# A helical minibinder against a hyperosmotically inducible protein

The target, a hyperosmotically inducible protein from Bacillota: MDQTELKAAVEALLARDKNLRGYGIRVNVDRNTVYLTGVVDTLSEKEYLAALVSALPGVDRVVPDIAISTDGAINDGAVLAEVAEELQVAGVDPKHIGARVKDGVVTLIGRTDDPAELAAAREAAAKARGVKGVTAAVRLQRGNRETLAAIFHRQVKNDREEGKD

The starting binder, of 65 residues: SRRDERRERRRDPKRRERLRLLADFFEDWNDVFDENGYEPDEYDKVEDLVAEALDEFEEKLKKVN

This is the structural model for those sequences.
């Protein structure tokens, strides 16, 4: 597939996608590397865009030079409010998972015994306006036997760390 | 669209108040870590303090609902 055909295929893909067609994303191709330039509203949309293009036959590498729109000045408190909304929409329990925001990067914090809840929280945070990255410091508890084993392992680790001080 | 969905959700005054309370609660989480010098992966060291803030949040949320 030559570069002109690849560029046209990427452009058609973006034009058909209901989530991306309104952003006016510019496409350039050099050999099998696709360079994307533009602005989207959320980290989730940027990640979706890059993944969609990467999956197209003939694409070896995607360089997403894509900015996240802030719709004006947005501080970490405003980003946290956006994250809170997305977590609520996703049904994430605030007793299990909360959020910290610094410089547009969300850190998910807490404890859950449900890996699907953590996955939903990561996806929800990426949808929030102003979020540039998501990381997690959420503890997972497993089934009862594994939960007891995890408690025991944590106790041994803490004793060793305290003894070194 | 994503923007249209956000605008529609934010028109409900009770929903906006609940979201504000949740965001305030997450700020309290941040304050607990910052005031005690803990990193996010040290949540189990502050869990009891966070639980107190959570109880306050839940009481405030009941008054909105």
């Amino acid at each position: 597939m030559d570069q002109t055909e690849l560029k046209a295929a990427v452009e058609a893909l973006l034009a058909r996608d209901k989530n991306l067609r309104g952003y006016g994303i510019r496409v350039n191709v050099d050999r099998n590397t696709v360079y994307l330039t533009g602005v989207v509203d959320t980290l989730s949309e940027k990640e979706y865009l890059a993944a969609l293009v990467s999956a197209l036959p003939g694409v070896d590498r995607v360089v997403p030079d894509i900015a996240i729109s802030t719709d004006g000045a947005i501080n970490d408190g405003a980003v946290l409010a956006e994250v809170a909304e997305e977590l609520q929409v996703a049904g994430v329990d605030p007793k299990h998972i909360g959020a910290r925001v610094k410089d547009g990067v969300v850190t998910l914090i807490g404890r859950t015994d449900d890996p699907a809840e953590l996955a939903a929280a990561r996806e929800a945070a990426a949808k929030a306006r102003g979020v540039k990255g998501v990381t997690a410091a959420v503890r997972l508890q497993r089934g009862n036997r594994e939960t007891l084993a995890a408690i025991f392992h944590r106790q041994v680790k803490n004793d060793r760390e305290e003894g070194k001080d | 669209s994503r923007r249209d969905e956000r605008r529609e959700r934010r028109r409900d005054p009770k929903r906006r108040e609940r979201l504000r309370l949740l965001a305030d609660f997450f700020e309290d989480w941040n304050d607990v870590f910052d005031e005690n010098g803990y990193e996010p992966d040290e949540y189990d060291k502050v869990e009891d303090l966070v639980a107190e803030a959570l109880d306050e949040f839940e009481e405030k949320l009941k008054k909105v609902n």

The site comprised an acidic helix and neighbouring strands. Binder helix 1 faced target Glu82, Glu85 and Glu86, helix 2 covered a largely nonpolar surface including Ala84, Gly98 and Ile109, and helix 3 met the target's basic Lys95, Arg111 and Arg139.

All structures and binding effects here were computed, not measured, and may be mistaken. Each mutant was compared with the template, the best design up to that point.

## The nonpolar surface and its borders

Asparagine in place of binder Arg9, with leucine in place of Pro40, left predicted affinity about the same. Position 9 gave up salt bridges to target Glu85 and Glu86, and loop position 40 came away from target Thr107 and Ile109. The binder shifted, and new salt bridges to target Glu45 and Asp71 may have compensated. The template was kept.

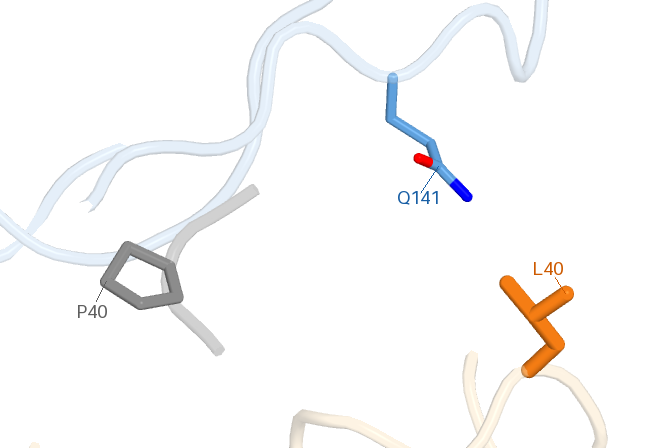
Leucine (orange) in place of Pro40 (gray) near target Gln141 (blue), with the old binder laid onto the new pose. These views use one predicted model apiece and draw its polar contacts as dashes; the text counts only contacts that most of the models share.

With valine in place of Phe33, the binder was predicted to bind worse. The helix 2 ring had rested on target Ile109, which a short valine might not reach, although the mutant could not be placed reliably.

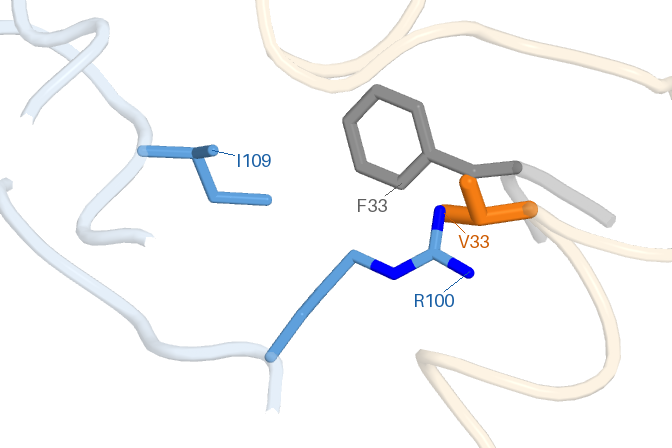
Valine in place of Phe33, with target Arg100 and Ile109.

Tyrosine in place of Phe25 was expected to enhance affinity greatly, and gave the new template. On helix 2, phenylalanine had only grazed target Pro94. Tyrosine packed against that proline and hydrogen-bonded to its backbone, suggesting that the added hydroxyl secured a loosely held ring.

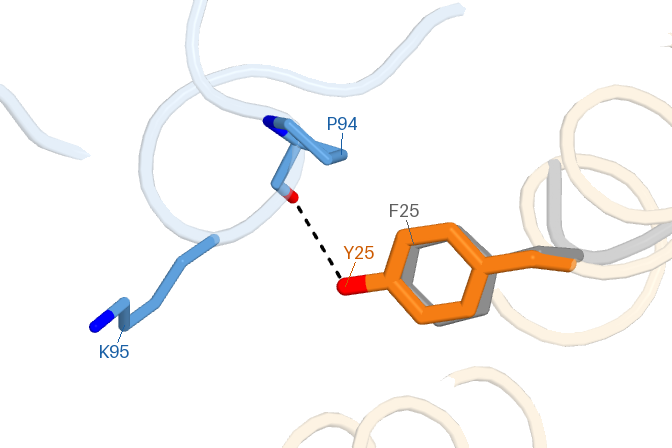
Tyrosine in place of Phe25, with target Pro94 and Lys95.

## The acidic helix

Lysine in place of Arg2 and phenylalanine in place of Arg10 were together expected to reduce affinity. Position 2 switched its salt bridge from target Glu86 to Glu45, while position 10 lost its bridges to target Glu82 and Glu85. An uncharged ring probably suited these carboxylates poorly, though neither substitution was tried alone.

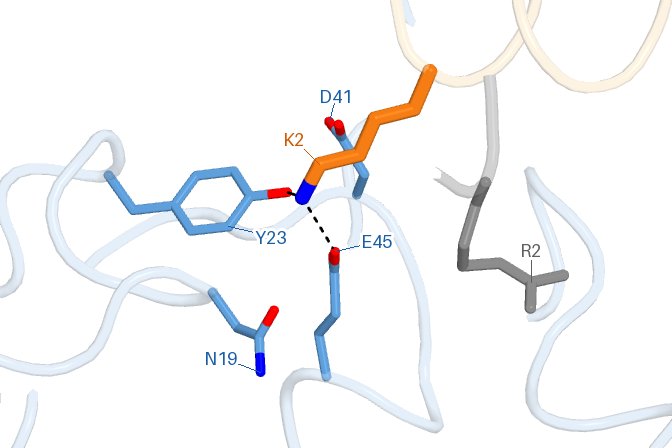
Lysine in place of Arg2 near target Asp41 and Glu45, with the old binder laid onto the new pose.

A mutant with asparagine in place of Arg2 and lysine in place of Leu19 was less likely to bind, by the model. Binder Leu19 had lain against target Glu85 and Gln88, whereas lysine paired with target Glu82. This and other new pairings apparently did not offset the losses, which included the bridges from binder Arg2 to target Glu86 and from binder Arg10 to target Glu85.

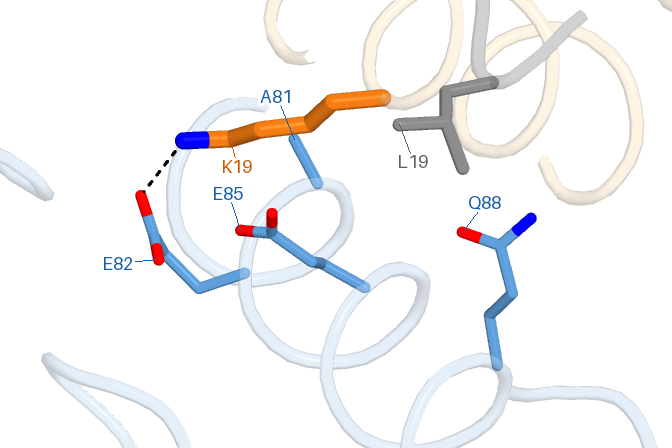
Lysine in place of Leu19, with target Ala81, Glu82, Glu85 and Gln88.

## The strands and the adjoining helix face

Aspartate in place of Glu47, on helix 3, was expected to reduce affinity sharply. The salt bridge to target Arg111 survived, but binder Tyr43 came off target Ile109. The shorter acid may have kept its partner at the expense of nearby packing.

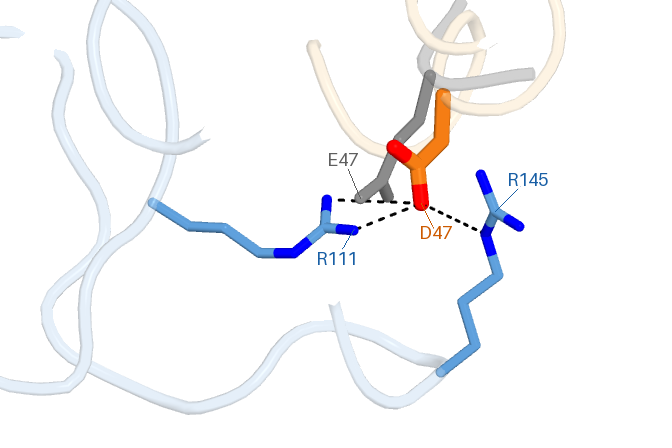
Aspartate in place of Glu47, with target Arg111 and Arg145.

With glycine in place of Ala23 and glutamine in place of Asn30, the binder was predicted to bind far worse, and its pose was uncertain. Binder Ala23 had touched target Ala81, and Asn30 had hydrogen-bonded to the backbone of target Ala99. Glycine could have loosened helix 2, or the longer amide could have overshot its partner.

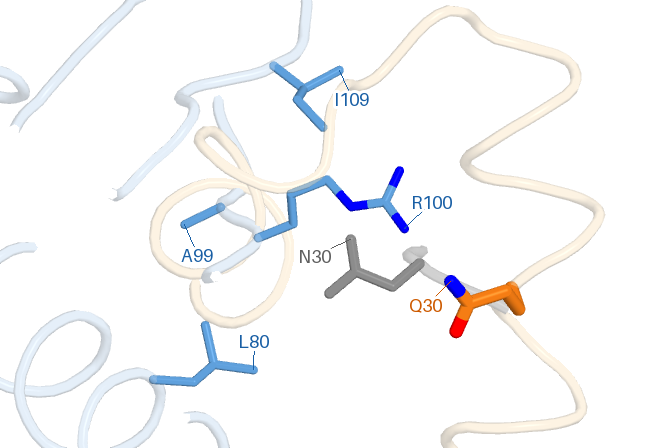
Glutamine in place of Asn30 near target Ala99 and Arg100, with the mutant laid onto the earlier pose.

Histidine in place of Arg9, combined with tyrosine in place of Trp29, made binding far less likely, by the model. Histidine lost the bridge to target Glu85. Tryptophan had spanned target Ile97, Gly98, Ile109 and Gly110; tyrosine covered less, though it hydrogen-bonded to the Ile109 backbone. Binder Tyr25 also lost its hydrogen bond, so several changes may have contributed.

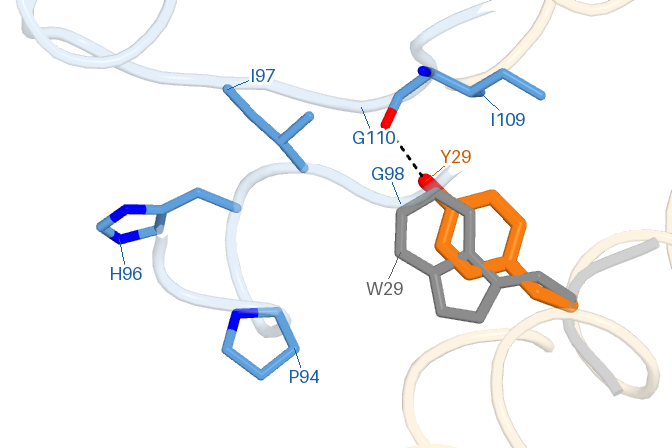
Tyrosine in place of Trp29, with target Ile97, Gly98, Ile109 and Gly110.

The mutant with threonine in place of Ala23 and glutamine in place of Trp29 was predicted to bind far better, and became the template. Threonine reached target Leu80 as well as Ala81, and binder Arg6 settled against target Arg129. Yet glutamine only brushed target Gly98 and Ala99, and binder Tyr25 left target Pro94. These contacts did not readily explain so large a gain.

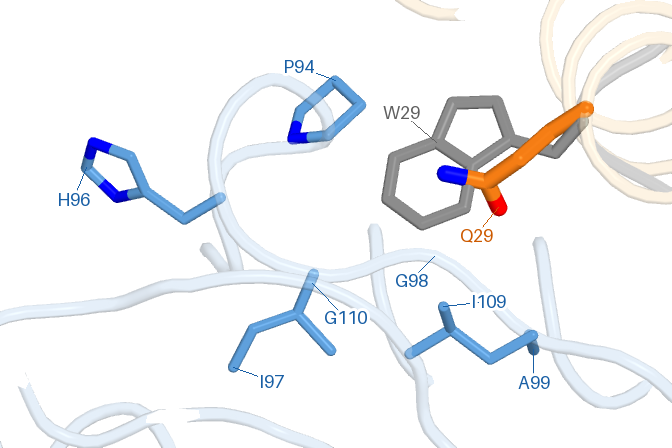
Glutamine in place of Trp29, with target Gly98, Ala99 and Ile109.

Valine in place of Leu22, with tyrosine in place of Asn30, was expected to reduce affinity greatly. Valine retained target Pro94 but lost Ala84. Tyrosine still leaned on target Arg100 but lacked asparagine's hydrogen bonds to it and to Ala99, and the bridge from binder Asp34 to that arginine disappeared. The bulky ring plausibly disrupted a closely fitted polar network.

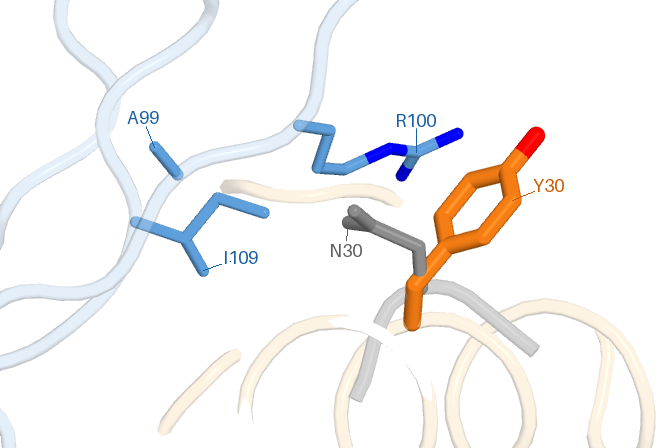
Tyrosine in place of Asn30, with target Ala99, Arg100 and Ile109.

Predicted affinity hardly moved with lysine in place of Arg2 and isoleucine in place of Leu19, and neither was kept. Position 2 lost its bridge to target Glu86, while position 19 stayed on target Glu85 and exchanged Ala84 for Gln88. That bridge thus seemed dispensable, and a similar aliphatic residue at 19 tolerable.

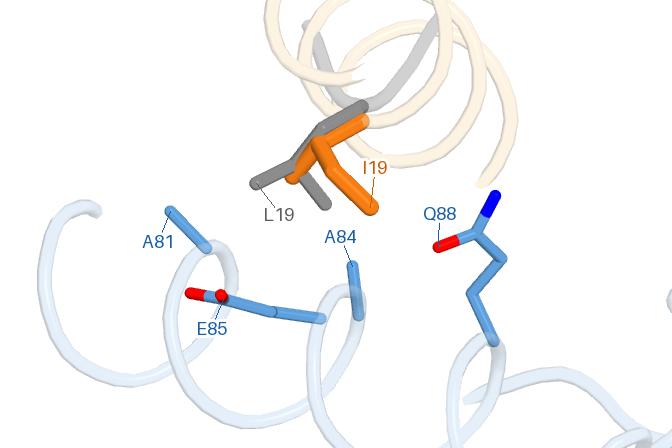
Isoleucine in place of Leu19, with target Ala84, Glu85 and Gln88.

Given lysine in place of Pro40 and valine in place of Glu47, the binder was far less likely to bind, by the model. No dependable pose emerged. The pair removed both a rigid ring lying on target Thr107 and Ile109 and the charge facing target Arg111, and either loss could have mattered.

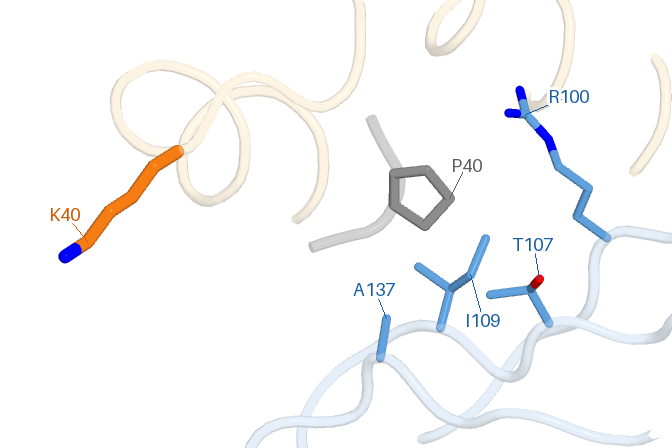
Lysine in place of Pro40 near target Thr107 and Ile109, with the mutant laid onto the earlier pose.

Valine in place of Thr23 was predicted to bind about equally well, so threonine stayed. The similarly shaped valine touched target Ala81 but not Leu80, and binder Asp44 gained a bridge to target Arg111. The threonine hydroxyl appeared unnecessary.

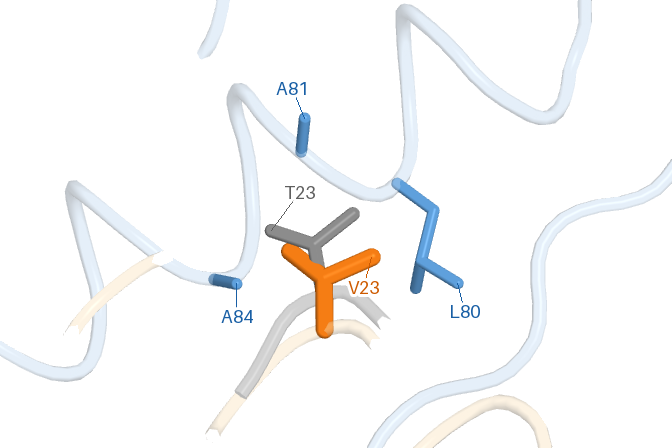
Valine in place of Thr23, with target Leu80, Ala81 and Ala84.

## The charged flanks and the surface between them

Glutamate in place of Arg6 made little difference to expected affinity and was not retained. Arginine had rested against target Arg129, whereas glutamate sat near the like-charged target Glu86. Exposure to solvent may have softened the repulsion.

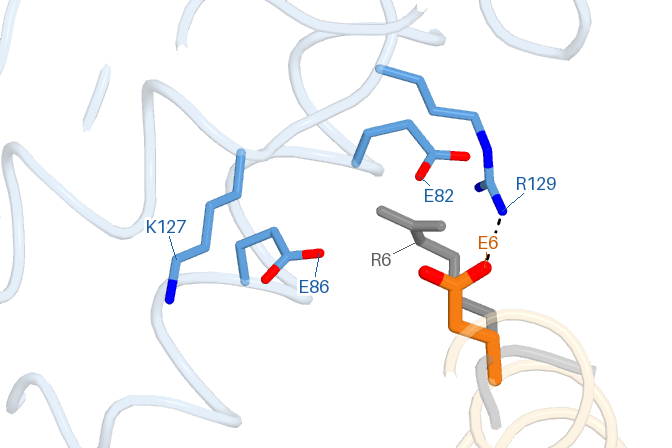
Glutamate in place of Arg6, with target Glu82, Glu86, Lys127 and Arg129.

Tryptophan in place of Tyr43 and glutamine in place of Glu47 gave a mutant predicted to bind worse. The larger ring kept target Ile109 and Gly110 and added Arg111, but neutral glutamine lost the bridge to that arginine. Binder Asp44 took over the pairing, apparently without making up for this and for reduced packing along helix 2.

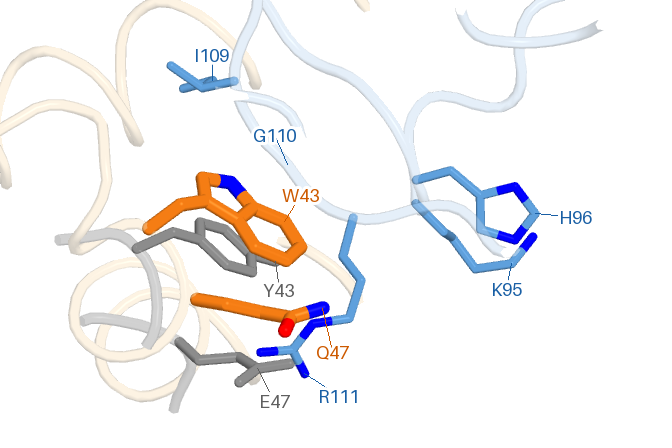
Tryptophan in place of Tyr43 and glutamine in place of Glu47 near target Ile109, Gly110 and Arg111, with the old binder laid onto the new pose.

Phenylalanine in place of Arg15, with methionine in place of Gln29, was expected to enhance affinity, and both entered the template. Where arginine had made no lasting contact, the ring lay across target Glu85, Gln88 and Val89. Methionine packed against target Gly98, Ala99 and Ile109, a surface glutamine had scarcely reached. Either helix 2 substitution, or both, may have helped by burying nonpolar surface.

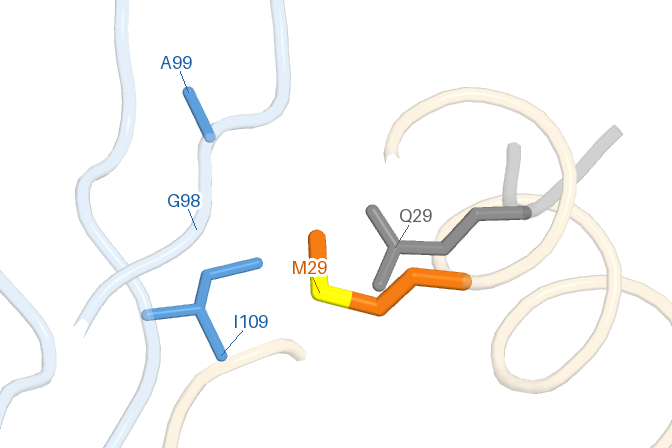
Methionine in place of Gln29, with target Gly98, Ala99 and Ile109.

With lysine in place of Arg10 and tryptophan in place of Leu49, the binder was predicted to bind far worse. Lysine held target Glu85 but lost Glu82, perhaps because it lacked arginine's broad guanidinium group. Binder Met29 and Pro40 also shed some packing. Neither residue at position 49 steadily touched the target, so any effect there was presumably indirect.

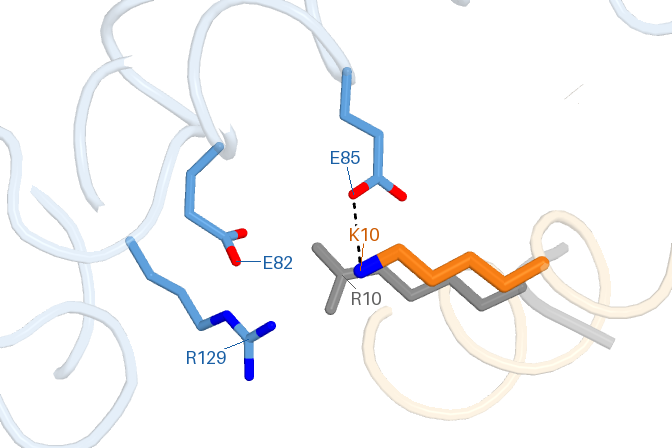
Lysine in place of Arg10, with target Glu82, Glu85 and Arg129.

## The whole interface

The best design carried Phe15, Thr23, Tyr25 and Met29, and was predicted to bind far better than the start, with a confidently modelled interface.

Its sequence: SRRDERRERRRDPKFRERLRLLTDYFEDMNDVFDENGYEPDEYDKVEDLVAEALDEFEEKLKKVN

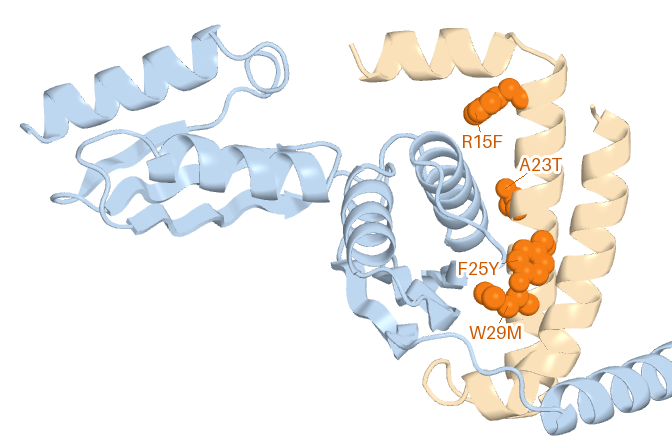
The whole complex, with the target pale blue, the binder pale orange and side chains differing from the start as orange spheres.

The predictions favored a nonpolar face on binder helix 2, with rings at 15, 26 and 33, aliphatic residues at 19 and 22, threonine or valine at 23, and methionine at 29. Several of these preferences rested on paired substitutions, and Phe26 on its contacts alone. Tyrosine was favored at 25, although its contact did not persist.

Around this face, the predictions favored binder Arg10 against the acidic helix, Asn30 and Asp34 at target Arg100, and the full length of Glu47 opposite target Arg111. They argued against shortening binder Phe33 or Glu47 and, less certainly, against glycine at 23, lysine at 19, tyrosine at 29, larger residues at 30 or replacing Arg10.